A minibinder against an Actinomycetes DUF2750 domain-containing protein

This site on the DUF2750 domain-containing protein from Actinomycetes is largely loop, rich in glycine and acidic residues, with a few hydrophobic side chains nearby. Glycine offers no side chain to grip, and exposed backbone and carboxylates are well solvated, so a binder has to repay them for the water it displaces. Nothing here has been tested at the bench: all structures and effects on binding are a model's predictions.

The target sequence, possibly one domain of the full protein: MSQSGSQAAAFFREVAEHRQVWWVGDDGGSPAPETGGGQRAFPYWSSEARARRAADTWGGGLRAVSMPLDVWRERALPDLAGDGYLVGINWTGDRLVGWEFTVAEVLNRLDHALGEGPYAEGSR

The starting minibinder, 90 residues long: GVRVRARGRTVRVTLPPSRGRAEALRILRRLARAVRREPDALRLEIVWGPSEDGVVADFNFRPPPDDPDAEAKFRRLARRIRELARRLAR

Here is the predicted structure of the unmutated complex.
């Protein structure tokens, strides 16, 4: 069971504003631990600074890597859904825990963050 | 030992919990790096970590959408991943 937290709320606000997401990894891949309930979660961060702290916490030479929001929304997230992964959001702390969501939940929250009022007028 | 299963476009390699988490992670990260040297391995998204069944690495194949050889490439990658996994997990 995930907890509500300011880190998850900040994620959608920051991603809507900056139009980028970050993950961590290297040429040998990325950590995607099993969470409660037995599903794997692939974590993402809403800023380079957040991702760099996570990479430092995990060690082993992992790097922060960005991708455009449209690529994440239209390609990465559907791939995760097809593979049965949950999505981790702004995980922090020495155990790197935080919110996890289904892909459908992420897309719904992202749509709200991008499509509300003033944001919709500026999207063109 | 090591279990290797291919389904869809994913090859999953599992090392049992009896091997010890740290050793299993070292083996799976070595496996991932060895697999990365194979042809077509650029199209693999590799993830790893602990799970209820032990320590797992997933090799998710992401071919270009118009690649007519995607299935054959996946089969070759899966066969090679199995070979490498059995060797490195010994």
């Amino acid at each position: 069971m995930s907890q509500s937290g300011s880190q998850a709320a900040a994620f959608f606000r920051e991603v809507a504003e900056h139009r980028q997401v970050w993950w961590v990894g290297d040429d040998g891949g990325s950590p995607a631990p099993e969470t409660g309930g037995g599903q794997r979660a692939f974590p993402y961060w809403s800023s380079e600074a957040r991702a760099r702290r996570a990479a430092d916490t995990w060690g082993g030479g992992l790097r922060a890597v960005s991708m455009p929001l449209d690529v994440w929304r239209e390609r990465a997230l559907p791939d995760l859904a097809g593979d049965g992964y949950l999505v981790g959001i702004n995980w922090t702390g020495d155990r790197l825990v935080g919110w996890e969501f289904t892909v459908a939940e992420v897309l719904n929250r992202l749509d709200h963050a991008l499509g509300e009022g003033p944001y919709a007028e500026g999207s063109r | 030992g090591v279990r290797v299963r291919a389904r869809g476009r994913t090859v999953r390699v599992t090392l049992p919990p009896s091997r010890g988490r740290a050793e299993a992670l070292r083996i799976l990260r070595r496996l991932a790096r060895a697999v990365r040297r194979e042809p077509d391995a650029l199209r693999l998204e590799i993830v790893w970590g602990p799970s209820e069944d032990g320590v797992v690495a997933d090799f998710n194949f992401r071919p270009p959408p118009d690649d007519p050889d995607a299935e054959a490439k996946f089969r070759r990658l899966a066969r090679r991943i199995r070979e490498l996994a059995r060797r490195l997990a010994r």

At the start, binder strand 3 pairs its backbone with target S30, A32 and E34. Arginines on binder helix 1 reach target D26 and D27, while binder D58 and R62 form salt bridges with target R40 and with target D79 and D83, respectively. Each mutant is made from, and compared with, the reference, meaning the best design so far. Mutations are always in the binder.

W48R ranks far worse than the starting design. The strand 3 tryptophan lies against target G29, S30 and P31 and hydrogen-bonds to the G28 backbone. With arginine the model cannot place the binder reliably, perhaps because a charged group is poorly accommodated against this loop.

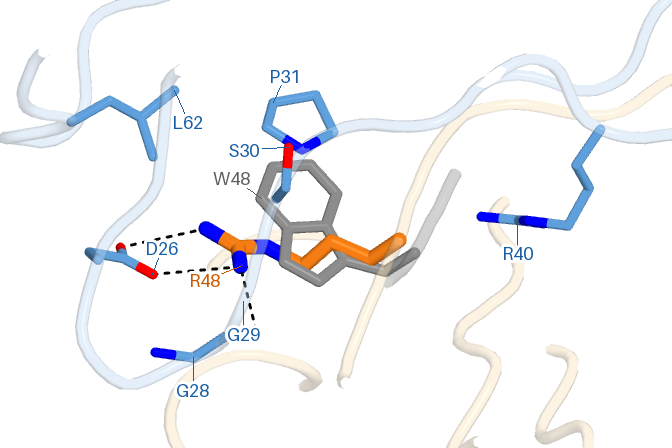
W48R beside target G28, G29, S30 and P31, with the old side chain gray, the new one orange and target residues blue. In every panel, a dashed line is a polar contact in that particular model; the text follows the consensus of the predictions, so the two can differ.

W48Q leaves the ranking about where it was. Glutamine loses the ring's packing but keeps the hydrogen bond to target G28 and the backbone pairing, while binder R29 and R33 settle against G28. These contacts may make up for the missing ring. The reference keeps tryptophan.

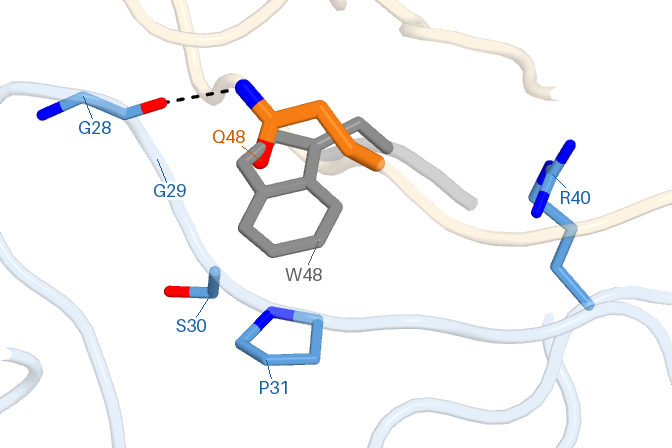
W48Q with target G28, G29, S30 and P31.

I46Q is expected to reduce affinity. This strand 3 isoleucine rests on target G28 and G29 and pairs its backbone with S30, whereas the mutant has no dependable bound arrangement. A nonpolar side chain probably covers the glycines better than an amide that needs hydrogen-bond partners.

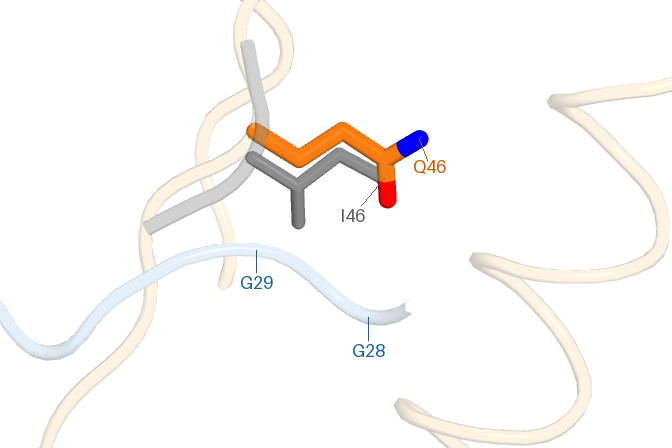
I46Q next to target G28 and G29.

With E52D, the modelled interaction is essentially unchanged. Either acid in this binder loop makes a backbone hydrogen bond to target E34 and holds a negative charge near it, so shortening the side chain alters little.

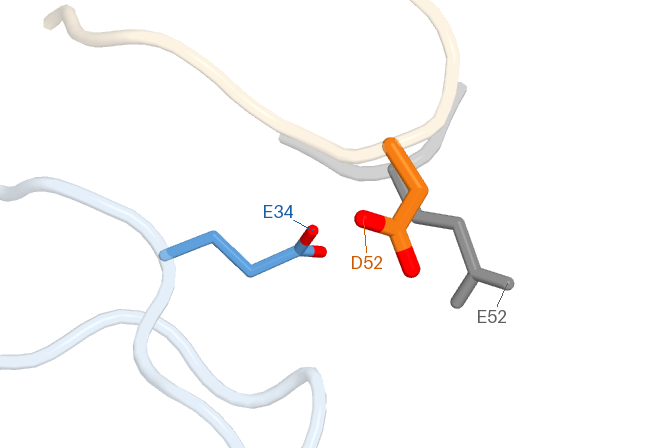
E52D and target E34.

P50E/E52P also ranks about level with the reference. Binder position 50, at the end of strand 3, keeps its backbone bond to target E34. Proline at 52 removes the like charge but also gives up that position's hydrogen bond, possibly an even trade. Target Y85 switches its hydrogen bond from binder D58 to N60. Neither mutation is kept.

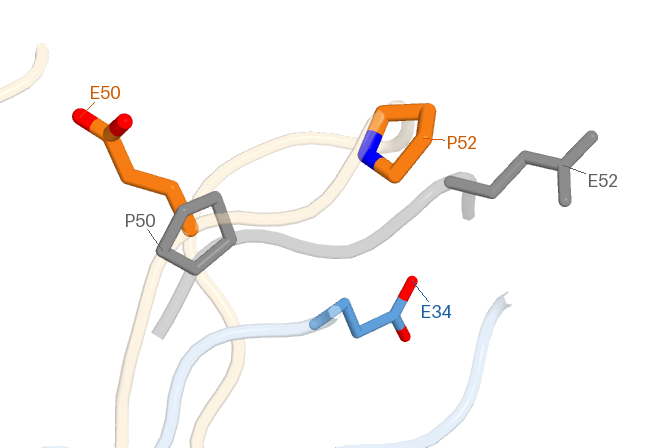
P50E/E52P near target E34.

E45R/R75E is far more likely to bind, by the model, and becomes the reference. On strand 3, binder E45 sits close to the like charge of target D83; arginine forms a salt bridge with it and lies against target F42 and L80. Binder position 75, on helix 2, has no lasting target contact in either form. The charge reversal at 45 is therefore the likelier cause, although the two mutations are not tested separately.

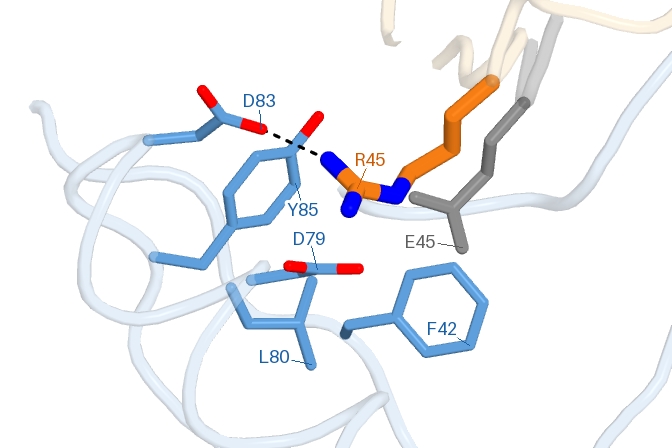
E45R among target F42, D79, L80, D83 and Y85.

P64E makes no appreciable difference to the ranking and is not kept. Neither residue at this binder loop position engages the target steadily.

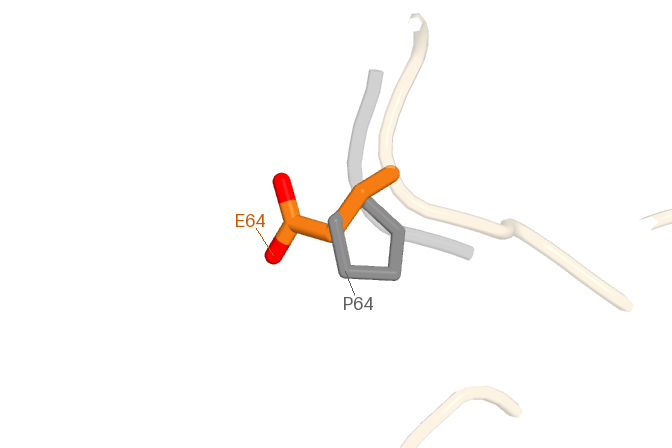
P64E, with no target residue near enough to draw.

The modelled interaction gets weaker with R33K/E52N. On helix 1, binder R33 forms salt bridges with target D26 and D27, which lysine does not maintain, and loop position 52 loses its glancing contact with target E34 and G36. The binder also shifts: its R29 leaves target D26 and G60, while its T10 and R12 find target D83. Losing the helix's hold on the acids may explain the decline, but neither mutation can be blamed alone.

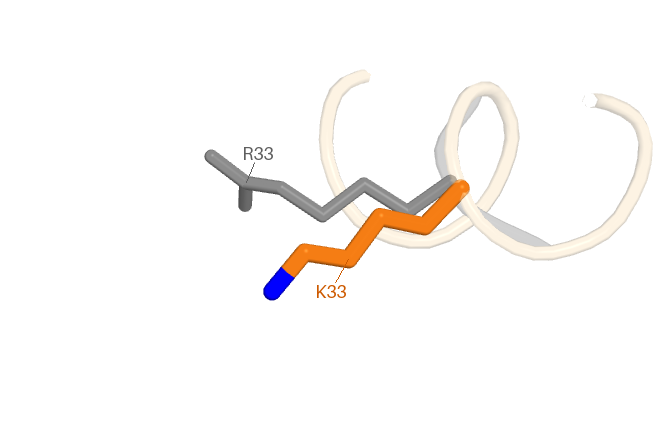
R33K, with the old binder overlaid on the new pose and no target residue close enough to show.

R29Y/E52K ranks far worse. Binder R29, on helix 1, pairs with target D26 and hydrogen-bonds to the G60 backbone; tyrosine merely rests on target G28. Binder K52 finds no steady partner, and binder R33 also loses its bridge to D26. This again suggests that D26 needs positive partners, though the change at 52 may contribute.

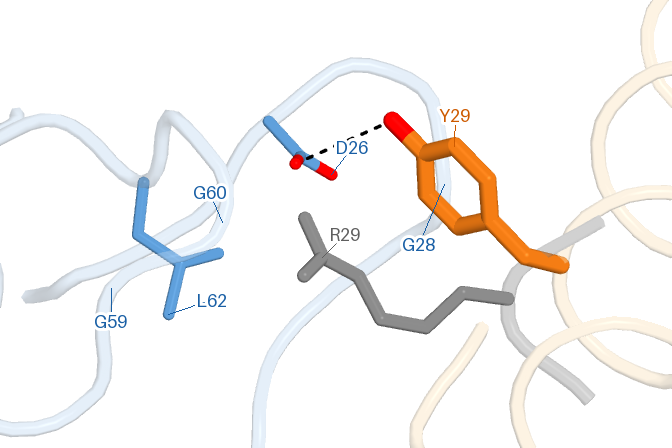
R29Y with target D26, G28, G60 and L62.

A34R is expected to leave affinity about the same. This helix 1 position has no stable target contact before or after. Elsewhere, binder R62 gains a salt bridge to target D83 as binder R33 loses its bridge to target D27. The reference stands.

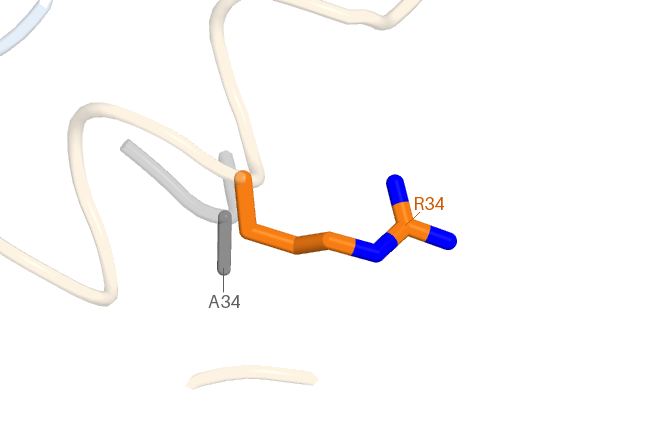
A34R, with no target residue within drawing distance.

By the model, I46Y is far less likely to bind. Isoleucine sits against target G29 while its backbone pairs with S30, and with tyrosine no convincing complex emerges. Since glutamine also fares poorly, the position seems to need a compact, nonpolar side chain that lets the backbones approach.

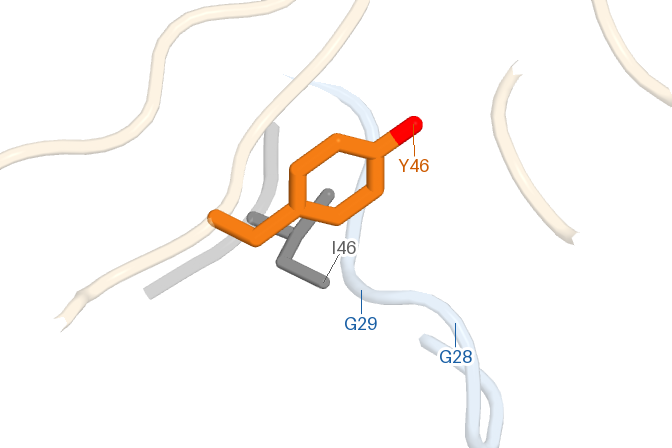
I46Y beside target G28 and G29.

P50E/S51T ranks about the same as the reference and is not carried forward. Glutamate gives up proline's packing on target P33 and the backbone bond to E34, while threonine in the adjoining loop touches E34 as serine does. Binder R62 gains bonds to target D79 and D83, but binder W48 loses its hydrogen bond to target G28 and binder V56 leaves target R40.

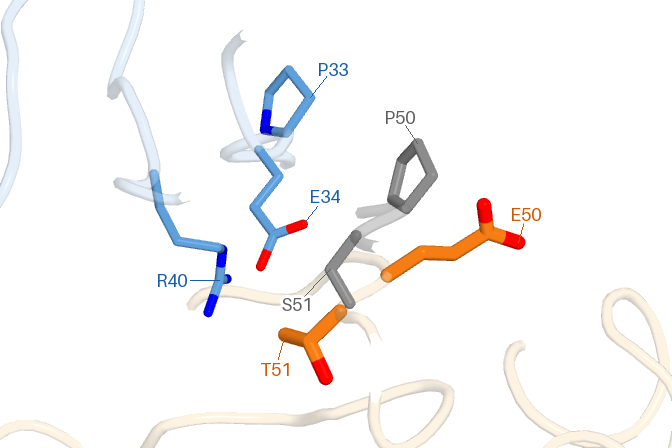
P50E/S51T with target P33, E34 and R40.

P50E alone is expected to enhance affinity and becomes the reference. The contacts do not readily explain why: glutamate again loses the contact with target P33 and only grazes E34, and the sole gain is binder R33 resting on target G28. Comparison with the preceding mutant suggests that S51T cancels the benefit.

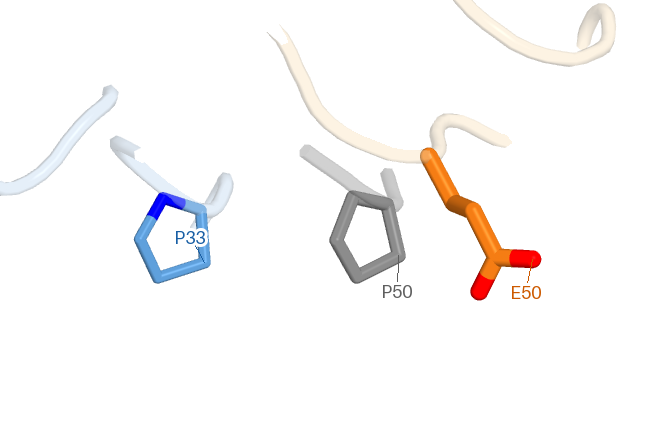
P50E next to target P33.

R45K ranks worse. Binder R45 lies across target F42, L80 and Y85 and forms a salt bridge with D83, whereas lysine retains only the F42 contact. In this reference, a positive charge alone apparently cannot replace the contacts of the longer, flatter arginine.

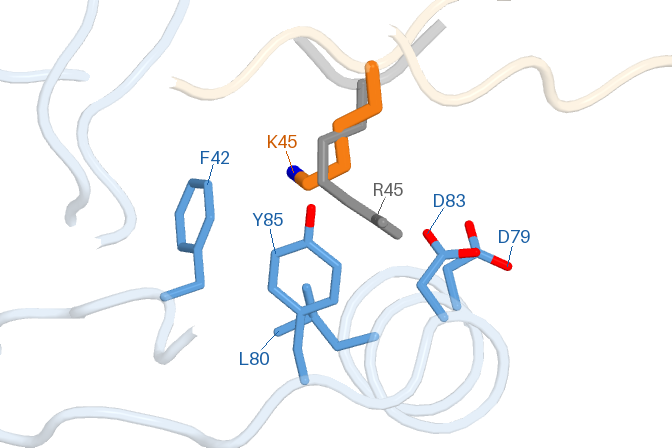
R45K among target F42, L80, D83 and Y85.

With L15I the modelled interaction gets stronger, and this mutant is the new reference. Neither side chain at this strand 2 position contacts the target steadily, so the effect is presumably indirect, perhaps through the binder's own packing. On helix 1, binder R21 and R36 gain hydrogen bonds to the backbones of target W58 and D27, respectively, while binder R33 lets go of target D26 and G28.

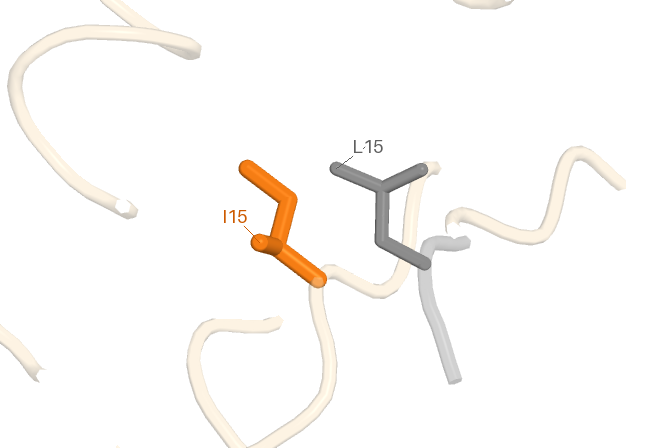
L15I, with no target residue close enough to appear.

R45A leaves predicted affinity about unchanged and is not kept. In the current reference, binder R45 makes only the salt bridge to target D83. Alanine loses it, while binder N60 moves against D83 and binder W48 against target L62. The bridge thus looks dispensable here, hinting that removing glutamate was an important part of the earlier gain.

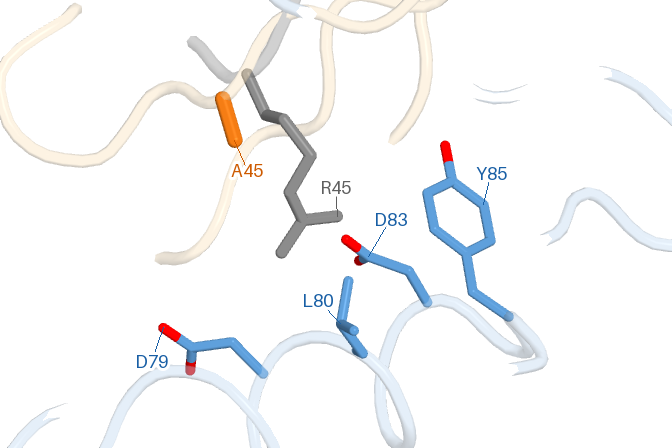
R45A with target D79, L80, D83 and Y85.

W48M is expected to reduce affinity sharply. Methionine preserves the backbone pairing with target S30 and A32 but loses the ring's packing on S30 and P31, and the newly gained hydrogen bonds from binder R21 and R36 disappear. Lost bulk is an incomplete explanation, since glutamine is tolerated in the starting design. Tryptophan and glutamine share an uncharged side-chain hydrogen-bond donor, which may matter, although the bond to target G28 is absent from this reference.

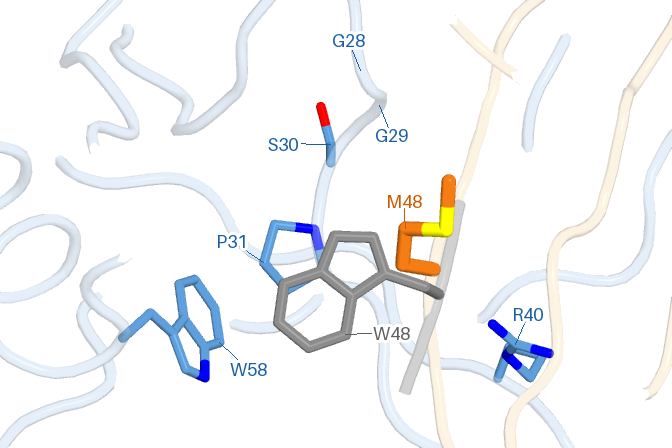
W48M beside target G28, G29, S30, P31 and W58.

R45W ranks level with the reference, which keeps its arginine. Tryptophan exchanges the salt bridge to target D83 for packing on F42, L80 and Y85, a hydrophobic patch that can plausibly accommodate a ring.

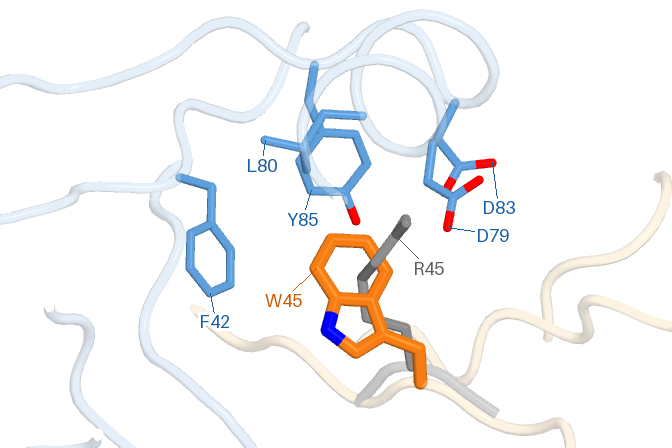
R45W against target F42, L80, D83 and Y85.

R45K, now made alongside the retained L15I, is about as likely to bind as the reference, by the model, and is not adopted. Lysine again touches target F42 and misses D83. The same mutation may cost less than before because arginine in this reference has no hydrophobic packing to lose.

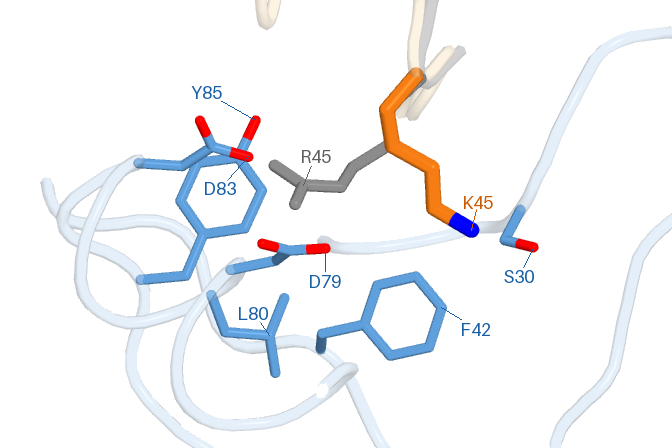
R45K with target S30, F42, L80, D83 and Y85.

The best design overall is L15I/E45R/P50E/R75E, which ranks far better than the start and has a confidently predicted interface.

Its sequence: GVRVRARGRTVRVTIPPSRGRAEALRILRRLARAVRREPDALRLRIVWGESEDGVVADFNFRPPPDDPDAEAKFERLARRIRELARRLAR

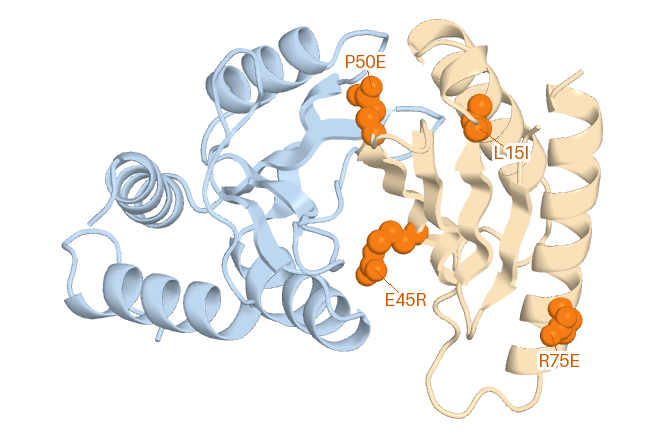
The whole final complex, with the target pale blue, the binder pale orange and side chains that differ from the start as orange spheres.

The predictions favor a binder that pairs a strand with the target backbone at S30 and A32 and fits its side chains closely around that pairing. Binder position 46 appears to need a compact hydrophobe such as isoleucine, with glutamine and tyrosine both disfavored. Position 48 suits tryptophan against target S30 and P31; glutamine is tolerated in the starting design, while arginine and methionine are best avoided. Between them, binder V47 covers target A32, R40, F42 and Y85, though no mutant tests it.

Around the strand, the model favors complementing the target's acids. That means keeping the helix 1 arginines, binder R29 and R33, near target D26 and D27, although the evidence comes from double mutants. Binder R62 at target D79 and D83, and binder D58 at target R40, add untested salt bridges. At binder position 45, the main advice is to avoid a negative charge beside target D83: arginine is the safest choice, but alanine, lysine and tryptophan rank similarly once L15I is present. Finally, the predictions favor binder I15 and E50, which have little or no target contact, so positions outside the close-packed interface also deserve attention.